Student: The target is a ribonuclease P protein component from Chloroflexota: MHKKHRLRANADIERLRREGRSQAHPLLVILMLPNDREISRFGFAVGRRIGNAARRNQIKRRMREAVRHRLARQEVSSGWDVLLIARRPIAEASYQQVDEAIGLLLRRAKLVNEGLL

The starting nanobody, numbered sequentially along its chain, is: QVQLVESGGGLVQAGGSLRLSCTASGRTFSIKTMAWFRQAPGKERDRVSAIYPGLDMTWYHDSVKGRFTISRDNAKNTVYLQMNSLKPEDTAVYYCAASLRRGGVRVSNYDYWGQGTQVTVSS

In silico complex, binder last:
């Protein structure tokens, strides 16, 4: 995922956890806030309860890829900070299930462009 | 299409208040963002505040947080900007803008624009 789309600063992540609008899916939670930038930024959290370090990194890579291909296709609205937080069932999910869950959450949050018509 | 008409601008003393209104007409159901921008002489047009229909969320530029409040009256298709504790630095032409997407801070993110209303804050 391109560096410009990465949400990295601890202060931004903390504000998002404190003030962000949330929506839940069985596999993960989305938190979102509008930002003051030209682009949307994404962070990913996978807690220690979900697995060992290798497993958590694999889950993060899957979540990043699901977001990356949507950004590459310009499917995501600009100007949002987003944190995706894994829930325990994600450890047993396929990539396709993770990808579909992220797509559904982005749509429910009204962060997707409905396509070029 | 969408037409936007602003009102409520004027001359006010520093520390005073104004309320801007922006009424939308036409195919308003497709609007995903409404925003206020401002442009002072010799400066770029900057987003001041935004409201996101259907999300119960608002956004404010740091320079106006705590002083300005954006709100929406769904029945009247109208967005308001309540501007309190006005400063000379707030002097600008204020523009209402609408986007068919969840828009960002860039002028290019907005599909429809009003003609602007002047706000002048005297010291």
């Amino acid at each position: 995922m391109h560096k410009k789309h990465r949400l990295r600063a601890n202060a931004d992540i903390e504000r998002l956890r404190r003030e962000g609008r949330s929506q839940a899916h069985p596999l993960l939670v989305i938190l979102m806030l509008p930002n003051d930038r030209e682009i949307s930024r994404f962070g990913f959290a996978v807690g220690r309860r979900i697995g060992n370090a290798a497993r958590r990194n694999q889950i993060k890579r899957r979540m990043r890829e699901a977001v990356r291909h949507r950004l590459a296709r310009q499917e995501v609205s600009s100007g949002w900070d987003v944190l995706l937080i894994a829930r325990r069932p994600i450890a047993e999910a396929s990539y396709q299930q993770v990808d579909e869950a992220i797509g559904l959450l982005l749509r429910r949050a009204k962060l997707v462009n409905e396509g070029l018509l | 299409q969408v037409q936007l008409v602003e009102s409520g601008g004027g001359l006010v003393q520093a520390g005073g208040s104004l309320r801007l209104s922006c009424t939308a007409s036409g195919r308003t159901f497709s609007i995903k963002t409404m925003a206020w921008f401002r442009q002072a002489p010799g400066k770029e047009r900057d987003r001041v505040s935004a409201i996101y229909p259907g999300l119960d969320m608002t956004w404010y530029h740091d320079s106006v947080k705590g002083r300005f409040t954006i709100s929406r009256d769904n029945a009247k298709n109208t967005v308001y900007l309540q501007m309190n504790s006005l400063k000379p630095e707030d002097t600008a032409v204020y523009y209402c803008a609408a986007s068919l997407r969840r828009g960002g801070v860039r002028v290019s993110n907005y599909d429809y624009w009003g003609q602007g209303t002047q706000v002048t804050v005297s010291s």

Tutor: All structures and outcomes here are computed, so the rankings reflect predicted interfaces and not measured affinities.

Student: The first variant swaps Y to F at position 52 in CDR2, plus G to K at 103, V to I at 107 and N to R at 109 in CDR3. The starting design has no reliable placement, so the old contacts are unknown. How does it fare?

Tutor: It ranks far better and becomes the current lead. F52 rests against target P34 and W80, while R109 forms a salt bridge with target E38 and hydrogen bonds to its backbone and to S78. K103 and I107 only graze the target. Nonpolar packing and charge pairing may both help, but no swap is isolated.

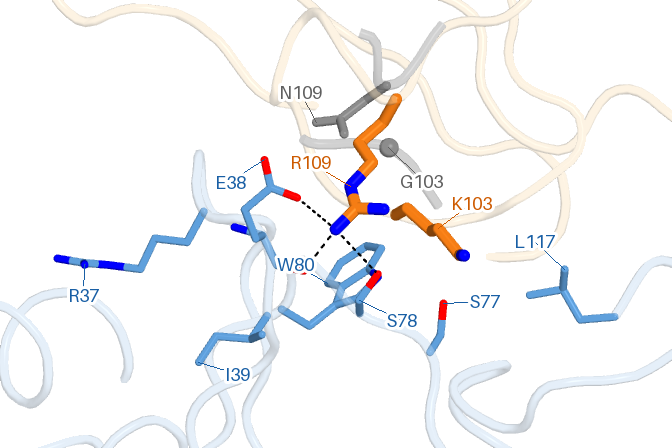
N to R at 109 and G to K at 103 near target E38, S78 and W80, with old side chains gray (overlaid on the new pose), new ones orange and the target blue. Throughout, dashed lines are the polar contacts of just the one model drawn; the discussion ignores those that don't recur across predictions.

Student: What about L to F at position 55, G to N at 104 and V to I at 105? L55 lies against target W80, A109 and K110, G104 skims target P34, N35 and S78 through W80, and V105 contacts target P34, N35 and D36.

Tutor: This is a far poorer predicted binder, with no dependable pose. Every swap adds bulk, so crowding is plausible.

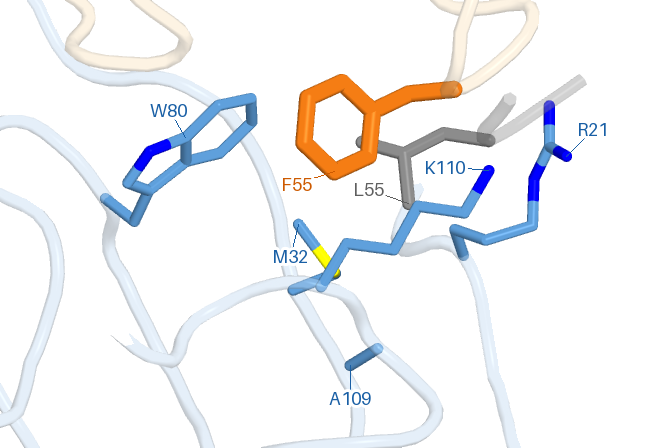
L to F at 55, near target R21, W80 and K110.

Student: Suppose we swap W to S at position 59, R to Q at 101 and K to L at 103. W59 covers target P34, R101 has no lasting contact, and K103 brushes target S77 through W80.

Tutor: The variant ranks far worse. S59 still meets target P34, and Q101 and L103 make faint contacts. Elsewhere, G104 gains a backbone bond to target S78, but V105 loses target P34 and framework R47 stops packing against target D36. Serine probably covers the proline less well than a broad ring.

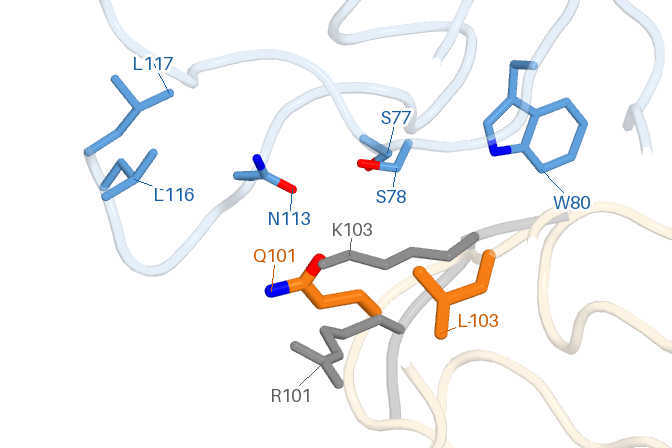
K to L at 103 and R to Q at 101, near target S78, W80 and N113.

Student: And D to A at position 56, G to A at 104 and S to L at 108? In CDR2, D56 has a backbone hydrogen bond with target R21. G104 skims the target's loops, and S108 grazes its E38.

Tutor: Expect a much weaker binder, which the prediction cannot place reliably. Even a methyl group at 104 may be too much, though the other swaps could be responsible.

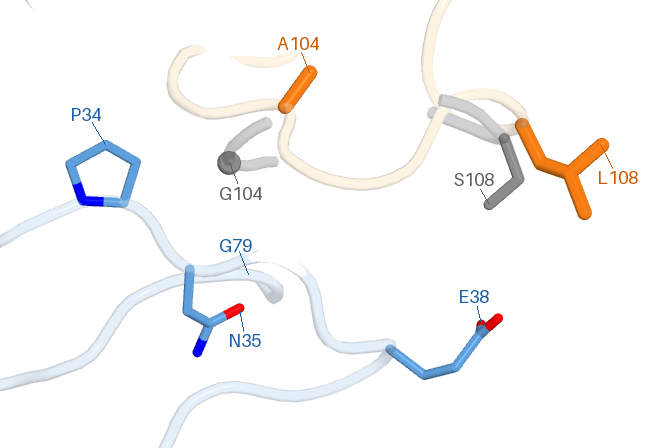
G to A at 104 and S to L at 108, overlaid on the earlier pose near target P34, N35 and E38.

Student: Take D to E at position 56, G to S at 104 and R to D at 106. Besides the D56 and G104 contacts, this involves R106, which lies along target D36 through E38 and forms a salt bridge with E38.

Tutor: These swaps are predicted to destabilize the complex greatly, leaving no trustworthy pose. Aspartate at 106 would face an acidic target loop, so repulsion may contribute.

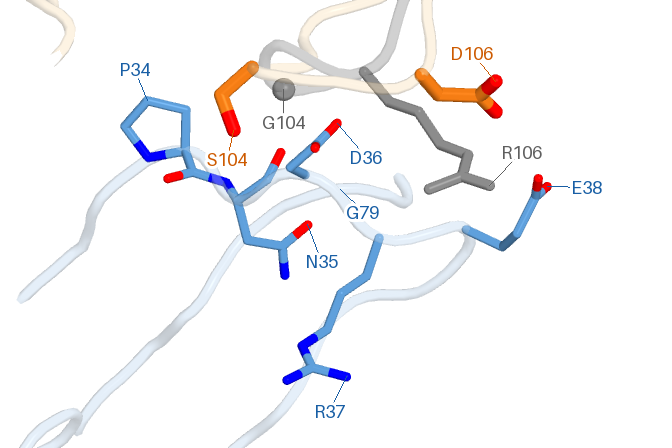
R to D at 106 and G to S at 104, overlaid on the earlier pose near target D36, R37 and E38.

Student: How about G to V at position 54, K to G at 103, V to P at 105 and R to N at 109? G54 and K103 touch the target lightly, V105 pairs its backbone with target N35, and R109 holds target E38 and S78.

Tutor: It ranks far worse. V54 leans on target K110, but N109 has no stable partner, P105 loses the N35 bond, and R47 loses its salt bridge to target D36. Proline has no backbone NH to donate, which may disrupt the pairing.

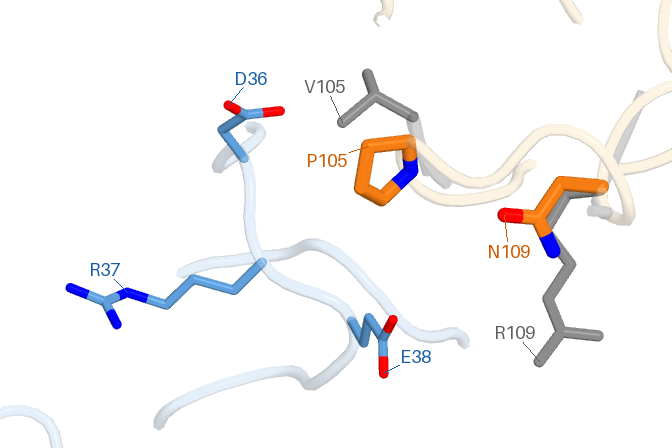
V to P at 105 and R to N at 109 near target D36, R37 and E38, with the old binder overlaid on the new pose.

Student: Consider L to F at position 55, D to N at 56 and G to D at 104. L55 and D56 both make backbone bonds with target R21, and G104 passes target N35 and G79.

Tutor: The result is a much poorer predicted binder. F55 keeps the R21 bond but loses leucine's packing, N56 merely grazes R21, and D104 just reaches target S78. R102 and V105 also lose backbone bonds to the target, suggesting that CDR3 is pushed out of place.

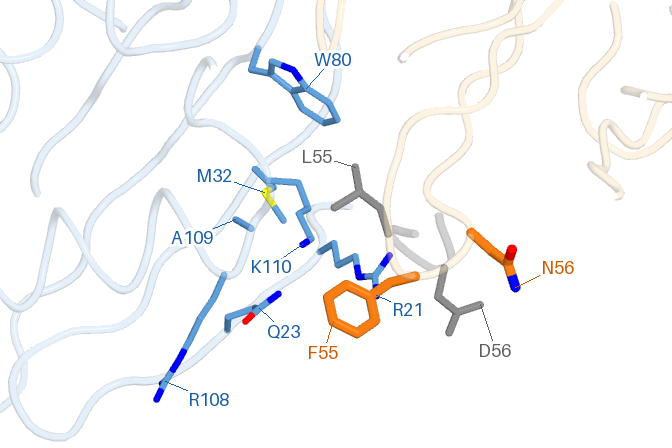
L to F at 55 and D to N at 56, near target R21, W80 and K110.

Student: What happens with F to I at position 52, W to Y at 59 and K to S at 103? Both rings rest on target P34, F52 also meets target W80, and K103 brushes the loop before it.

Tutor: The variant ranks far worse and has no convincing pose. Smaller side chains may leave P34 and W80 poorly covered.

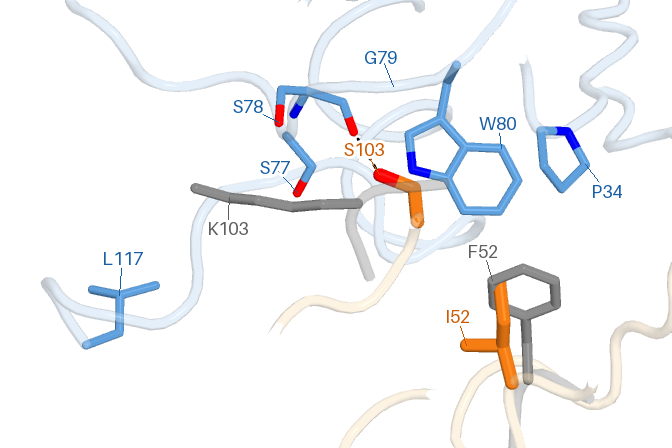
K to S at 103 and F to I at 52, near target P34, S78 and W80.

Student: Now L to F at position 55, W to K at 59, G to S at 104 and R to Y at 106? The old residues contact target W80, P34, G79 and E38, respectively.

Tutor: It is expected to be a far weaker binder, with its placement unresolved. The swaps disturb both CDR2 packing and the CDR3 loop, so the cause cannot be singled out.

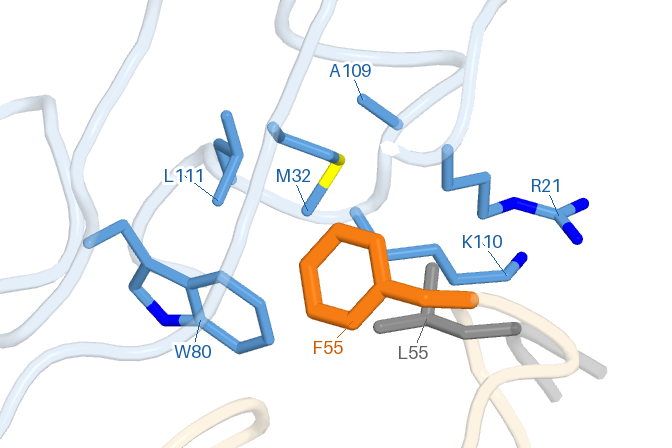
L to F at 55, overlaid on the earlier pose near target W80, A109 and K110.

Student: Another variant has G to Y at position 54, L to G at 55, R to Y at 102 and R to Y at 106. G54 grazes target K110, L55 and R102 pack against target W80 and K110, and R106 pairs with target E38.

Tutor: This one ranks far worse, without a credible pose. Glycine at 55 removes the nonpolar side chain beside W80, and the tyrosines may be hard to accommodate.

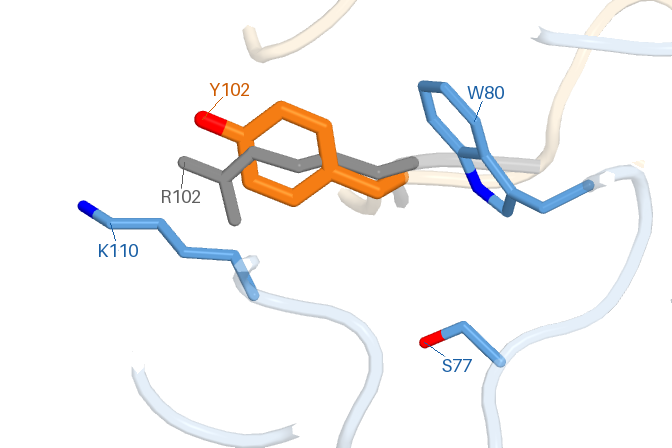
R to Y at 102, near target S77, W80 and K110.

Student: What of R to G at position 106, S to N at 108 and Y to F at 110? R106 has its salt bridge to target E38, S108 grazes that residue, and the binder's Y110 has no regular contact.

Tutor: It ranks better and becomes the current lead. G106 only brushes target N35 and D36, N108 still grazes E38, and F110 stays off the interface. That salt bridge is therefore dispensable in this combination. Glycine might ease the loop's turn, but the contacts don't explain the gain.

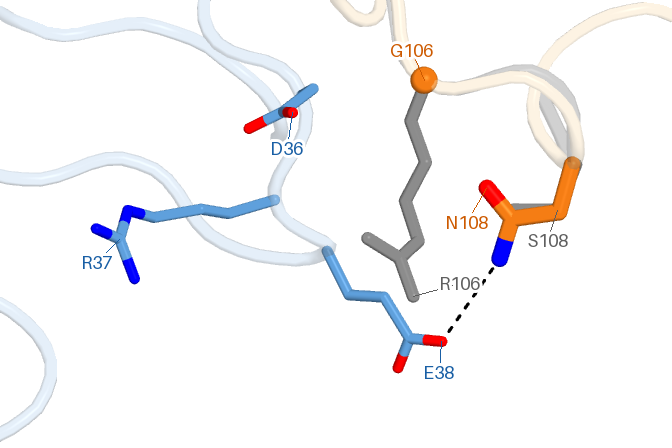
R to G at 106 and S to N at 108, near target D36, R37 and E38.

Student: From that lead, how about W to R at position 59, G to D at 104 and R to I at 109? W59 covers target P34, G104 skims it, and R109 hydrogen bonds to target R37, E38 and S78.

Tutor: The combination is predicted to destabilize the complex severely, and no firm pose emerges. Isoleucine's side chain cannot make those bonds, and the other swaps put charges beside a nonpolar proline.

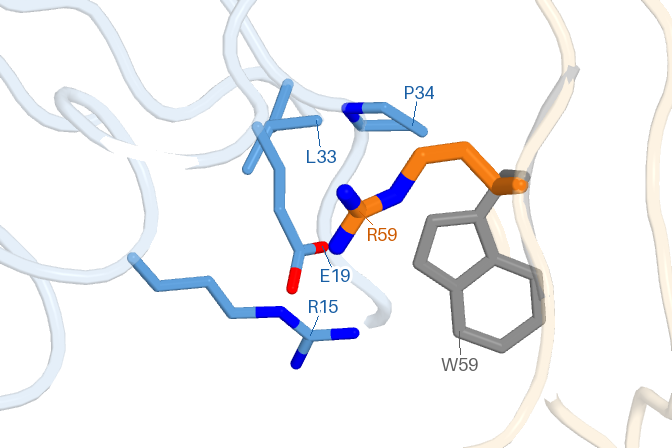
W to R at 59, overlaid on the earlier pose near target R15, E19 and P34.

Student: And F to L at position 52, D to Q at 56 and G to A at 104? F52 lies against target P34 and W80, D56 now only grazes target R21, and G104 skims the target's loops.

Tutor: It ranks far worse, with no reliable placement. Leucine may not match a flat ring against W80, although alanine at 104 is again a suspect.

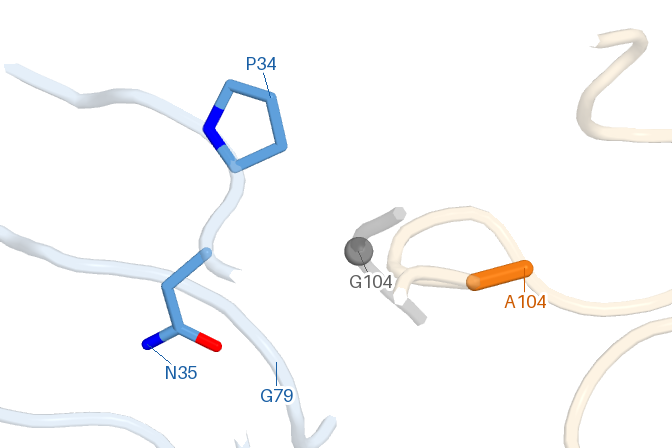
G to A at 104, overlaid on the earlier pose near target P34, N35 and G79.

Student: Suppose we swap G to D at position 54, M to E at 57 and R to S at 109. G54 grazes target K110, M57 nestles against target R21, L33, P34 and W80, and R109 reaches target E38 and S78.

Tutor: That gives a far poorer predicted binder. D54 forms no salt bridge with K110, E57 keeps only R21, and S109 loses its hold, although N108 now packs against E38. A carboxylate probably suits the nonpolar patch less well than methionine.

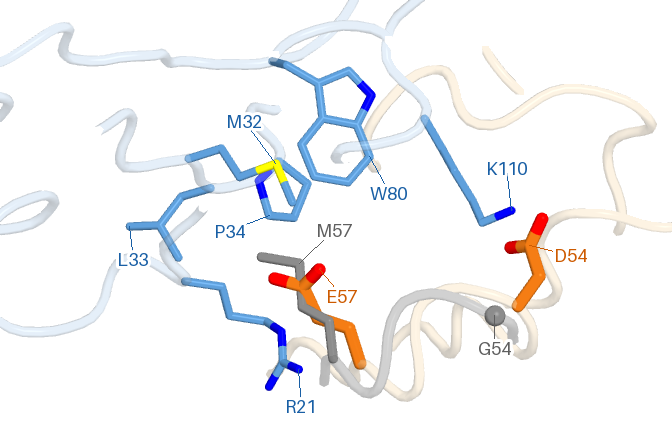
M to E at 57 and G to D at 54, near target R21, L33, P34, W80 and K110.

Student: What about F to Y at position 52, K to G at 103, V to P at 105 and N to R at 108? F52 meets target P34 and W80, V105 pairs with target N35, and K103 and N108 touch the target lightly.

Tutor: The variant ranks far worse. Y52 keeps the ring's contacts, while G103 and R108 touch lightly. Despite some new CDR2 contacts, P105 loses the N35 bond, R102 loses its bond to W80 and nears the like-charged target K110, and R109 releases target E38. An altered CDR3 shape is a likely cause.

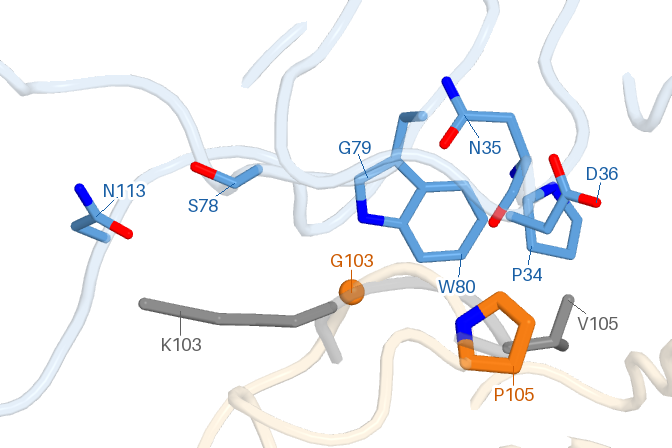
V to P at 105 and K to G at 103, near target N35, D36 and W80.

Student: Consider L to D at position 55, M to S at 57, K to T at 103 and G to Y at 104. L55 and M57 pack against target W80, which K103 and G104 brush.

Tutor: A much weaker binder is expected, and its pose is uncertain. The swaps strip nonpolar cover from W80 and add a large ring where space appears tight.

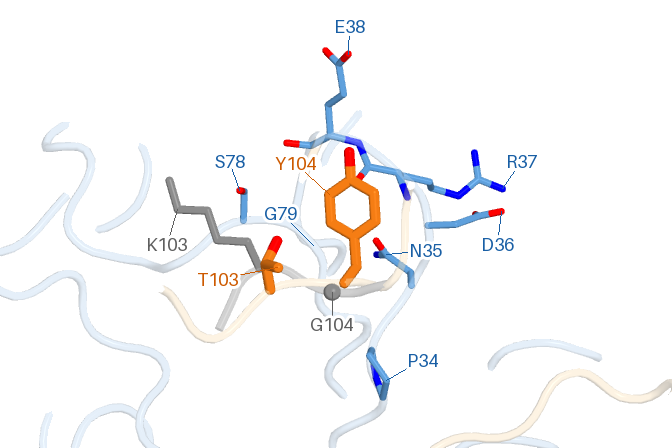
G to Y at 104 and K to T at 103, overlaid on the earlier pose near target P34, N35 and G79.

Student: How about R to Q at position 102, G to S at 104, V to T at 105 and R to K at 109? R102 contacts target W80 and K110, G104 and V105 run along target P34 and N35, and R109 bonds to target R37, E38 and S78.

Tutor: It ranks far worse. Q102 makes backbone bonds with target S77 and W80, and S104 gains hydrogen bonds to target N35, S78 and G79. However, T105 has no persistent contact, and K109 only grazes E38 and S78. The new bonds apparently cannot offset the lost ones, and lysine may lack arginine's hydrogen-bonding reach.

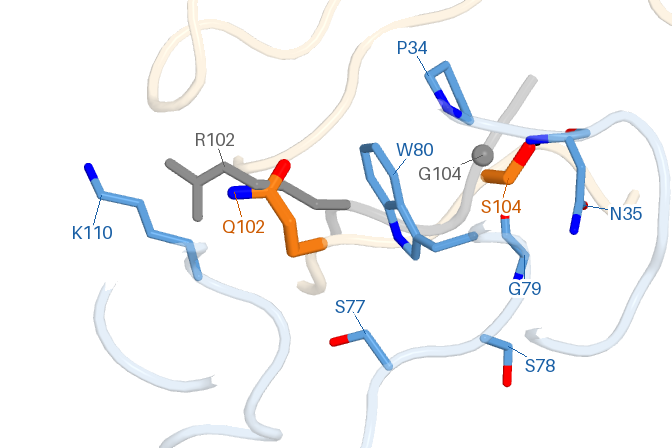
G to S at 104 and R to Q at 102, near target N35, S78, G79 and W80.

Student: What happens with I to L at position 31 in CDR1, plus S to G at 99 and I to V at 107 in CDR3? None of the old residues touches the target consistently.

Tutor: This is a better predicted binder, and it becomes the current lead. The new residues also stay off the interface, while M57 loses target P34 and R109 loses its bond to the target's E38 backbone. Contacts don't account for the gain, which might come from loop shape.

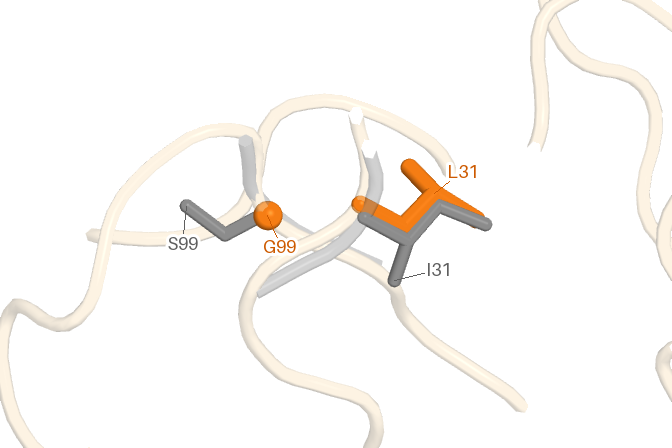
I to L at 31 and S to G at 99, with no target residue close enough to show.

Student: From there, what of D to G at position 56, M to L at 57 and V to G at 105? D56 bonds to target R21, M57 packs against target R21, L33 and W80, and V105 holds target P34 and N35.

Tutor: The variant ranks far worse and cannot be placed with confidence. The glycines may loosen both loops, and branched leucine may fit less well than flexible methionine.

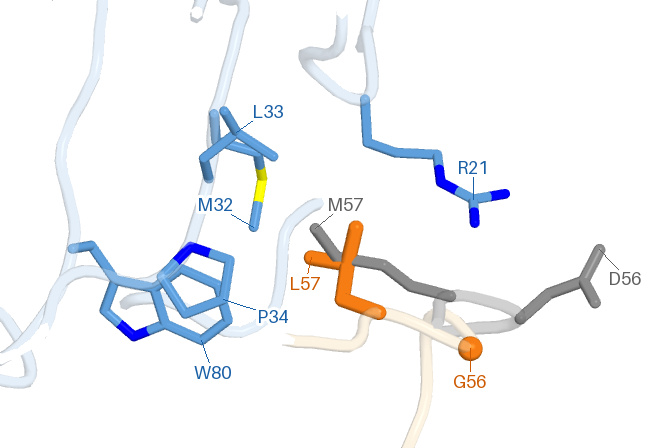
M to L at 57 and D to G at 56, near target R21, L33 and W80.

Student: Which design comes out best overall?

Tutor: The current lead, with L31, G99 and V107, which also carries F52, K103, G106, N108, R109 and F110 from earlier swaps. It ranks far better than the start and has a confidently predicted interface. Its sequence is: QVQLVESGGGLVQAGGSLRLSCTASGRTFSLKTMAWFRQAPGKERDRVSAIFPGLDMTWYHDSVKGRFTISRDNAKNTVYLQMNSLKPEDTAVYYCAAGLRRKGVGVNRFDYWGQGTQVTVSS

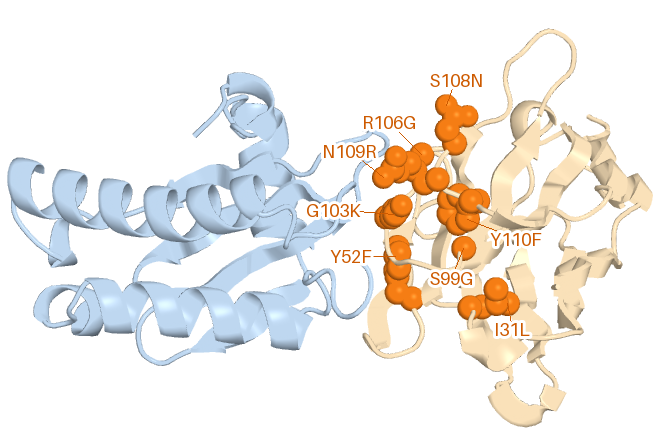
The whole final complex, with the target pale blue, the binder pale orange and side chains that differ from the start as orange spheres.

Student: So what does this target want from a binder?

Tutor: The predictions favor nonpolar CDR2 side chains over target L33, P34 and W80: rings at F52 and W59, and aliphatic chains at L55 and M57. Backbone hydrogen bonds add to this, from L55 and D56 to target R21, R102 to target W80, and V105 to target N35.

They also favor keeping K103, glycine at 104, valine at 105 and arginine at 109, which bonds to target S78. In the framework, R47, D62 and K65 form salt bridges with target D36, R15 and E19, respectively, though no variant tests them.

The swaps to avoid are any side chain at 104, proline at 105, charged or small replacements in the nonpolar patch, and loss of R109. Since every variant combines swaps, these preferences are inferences from recurring patterns.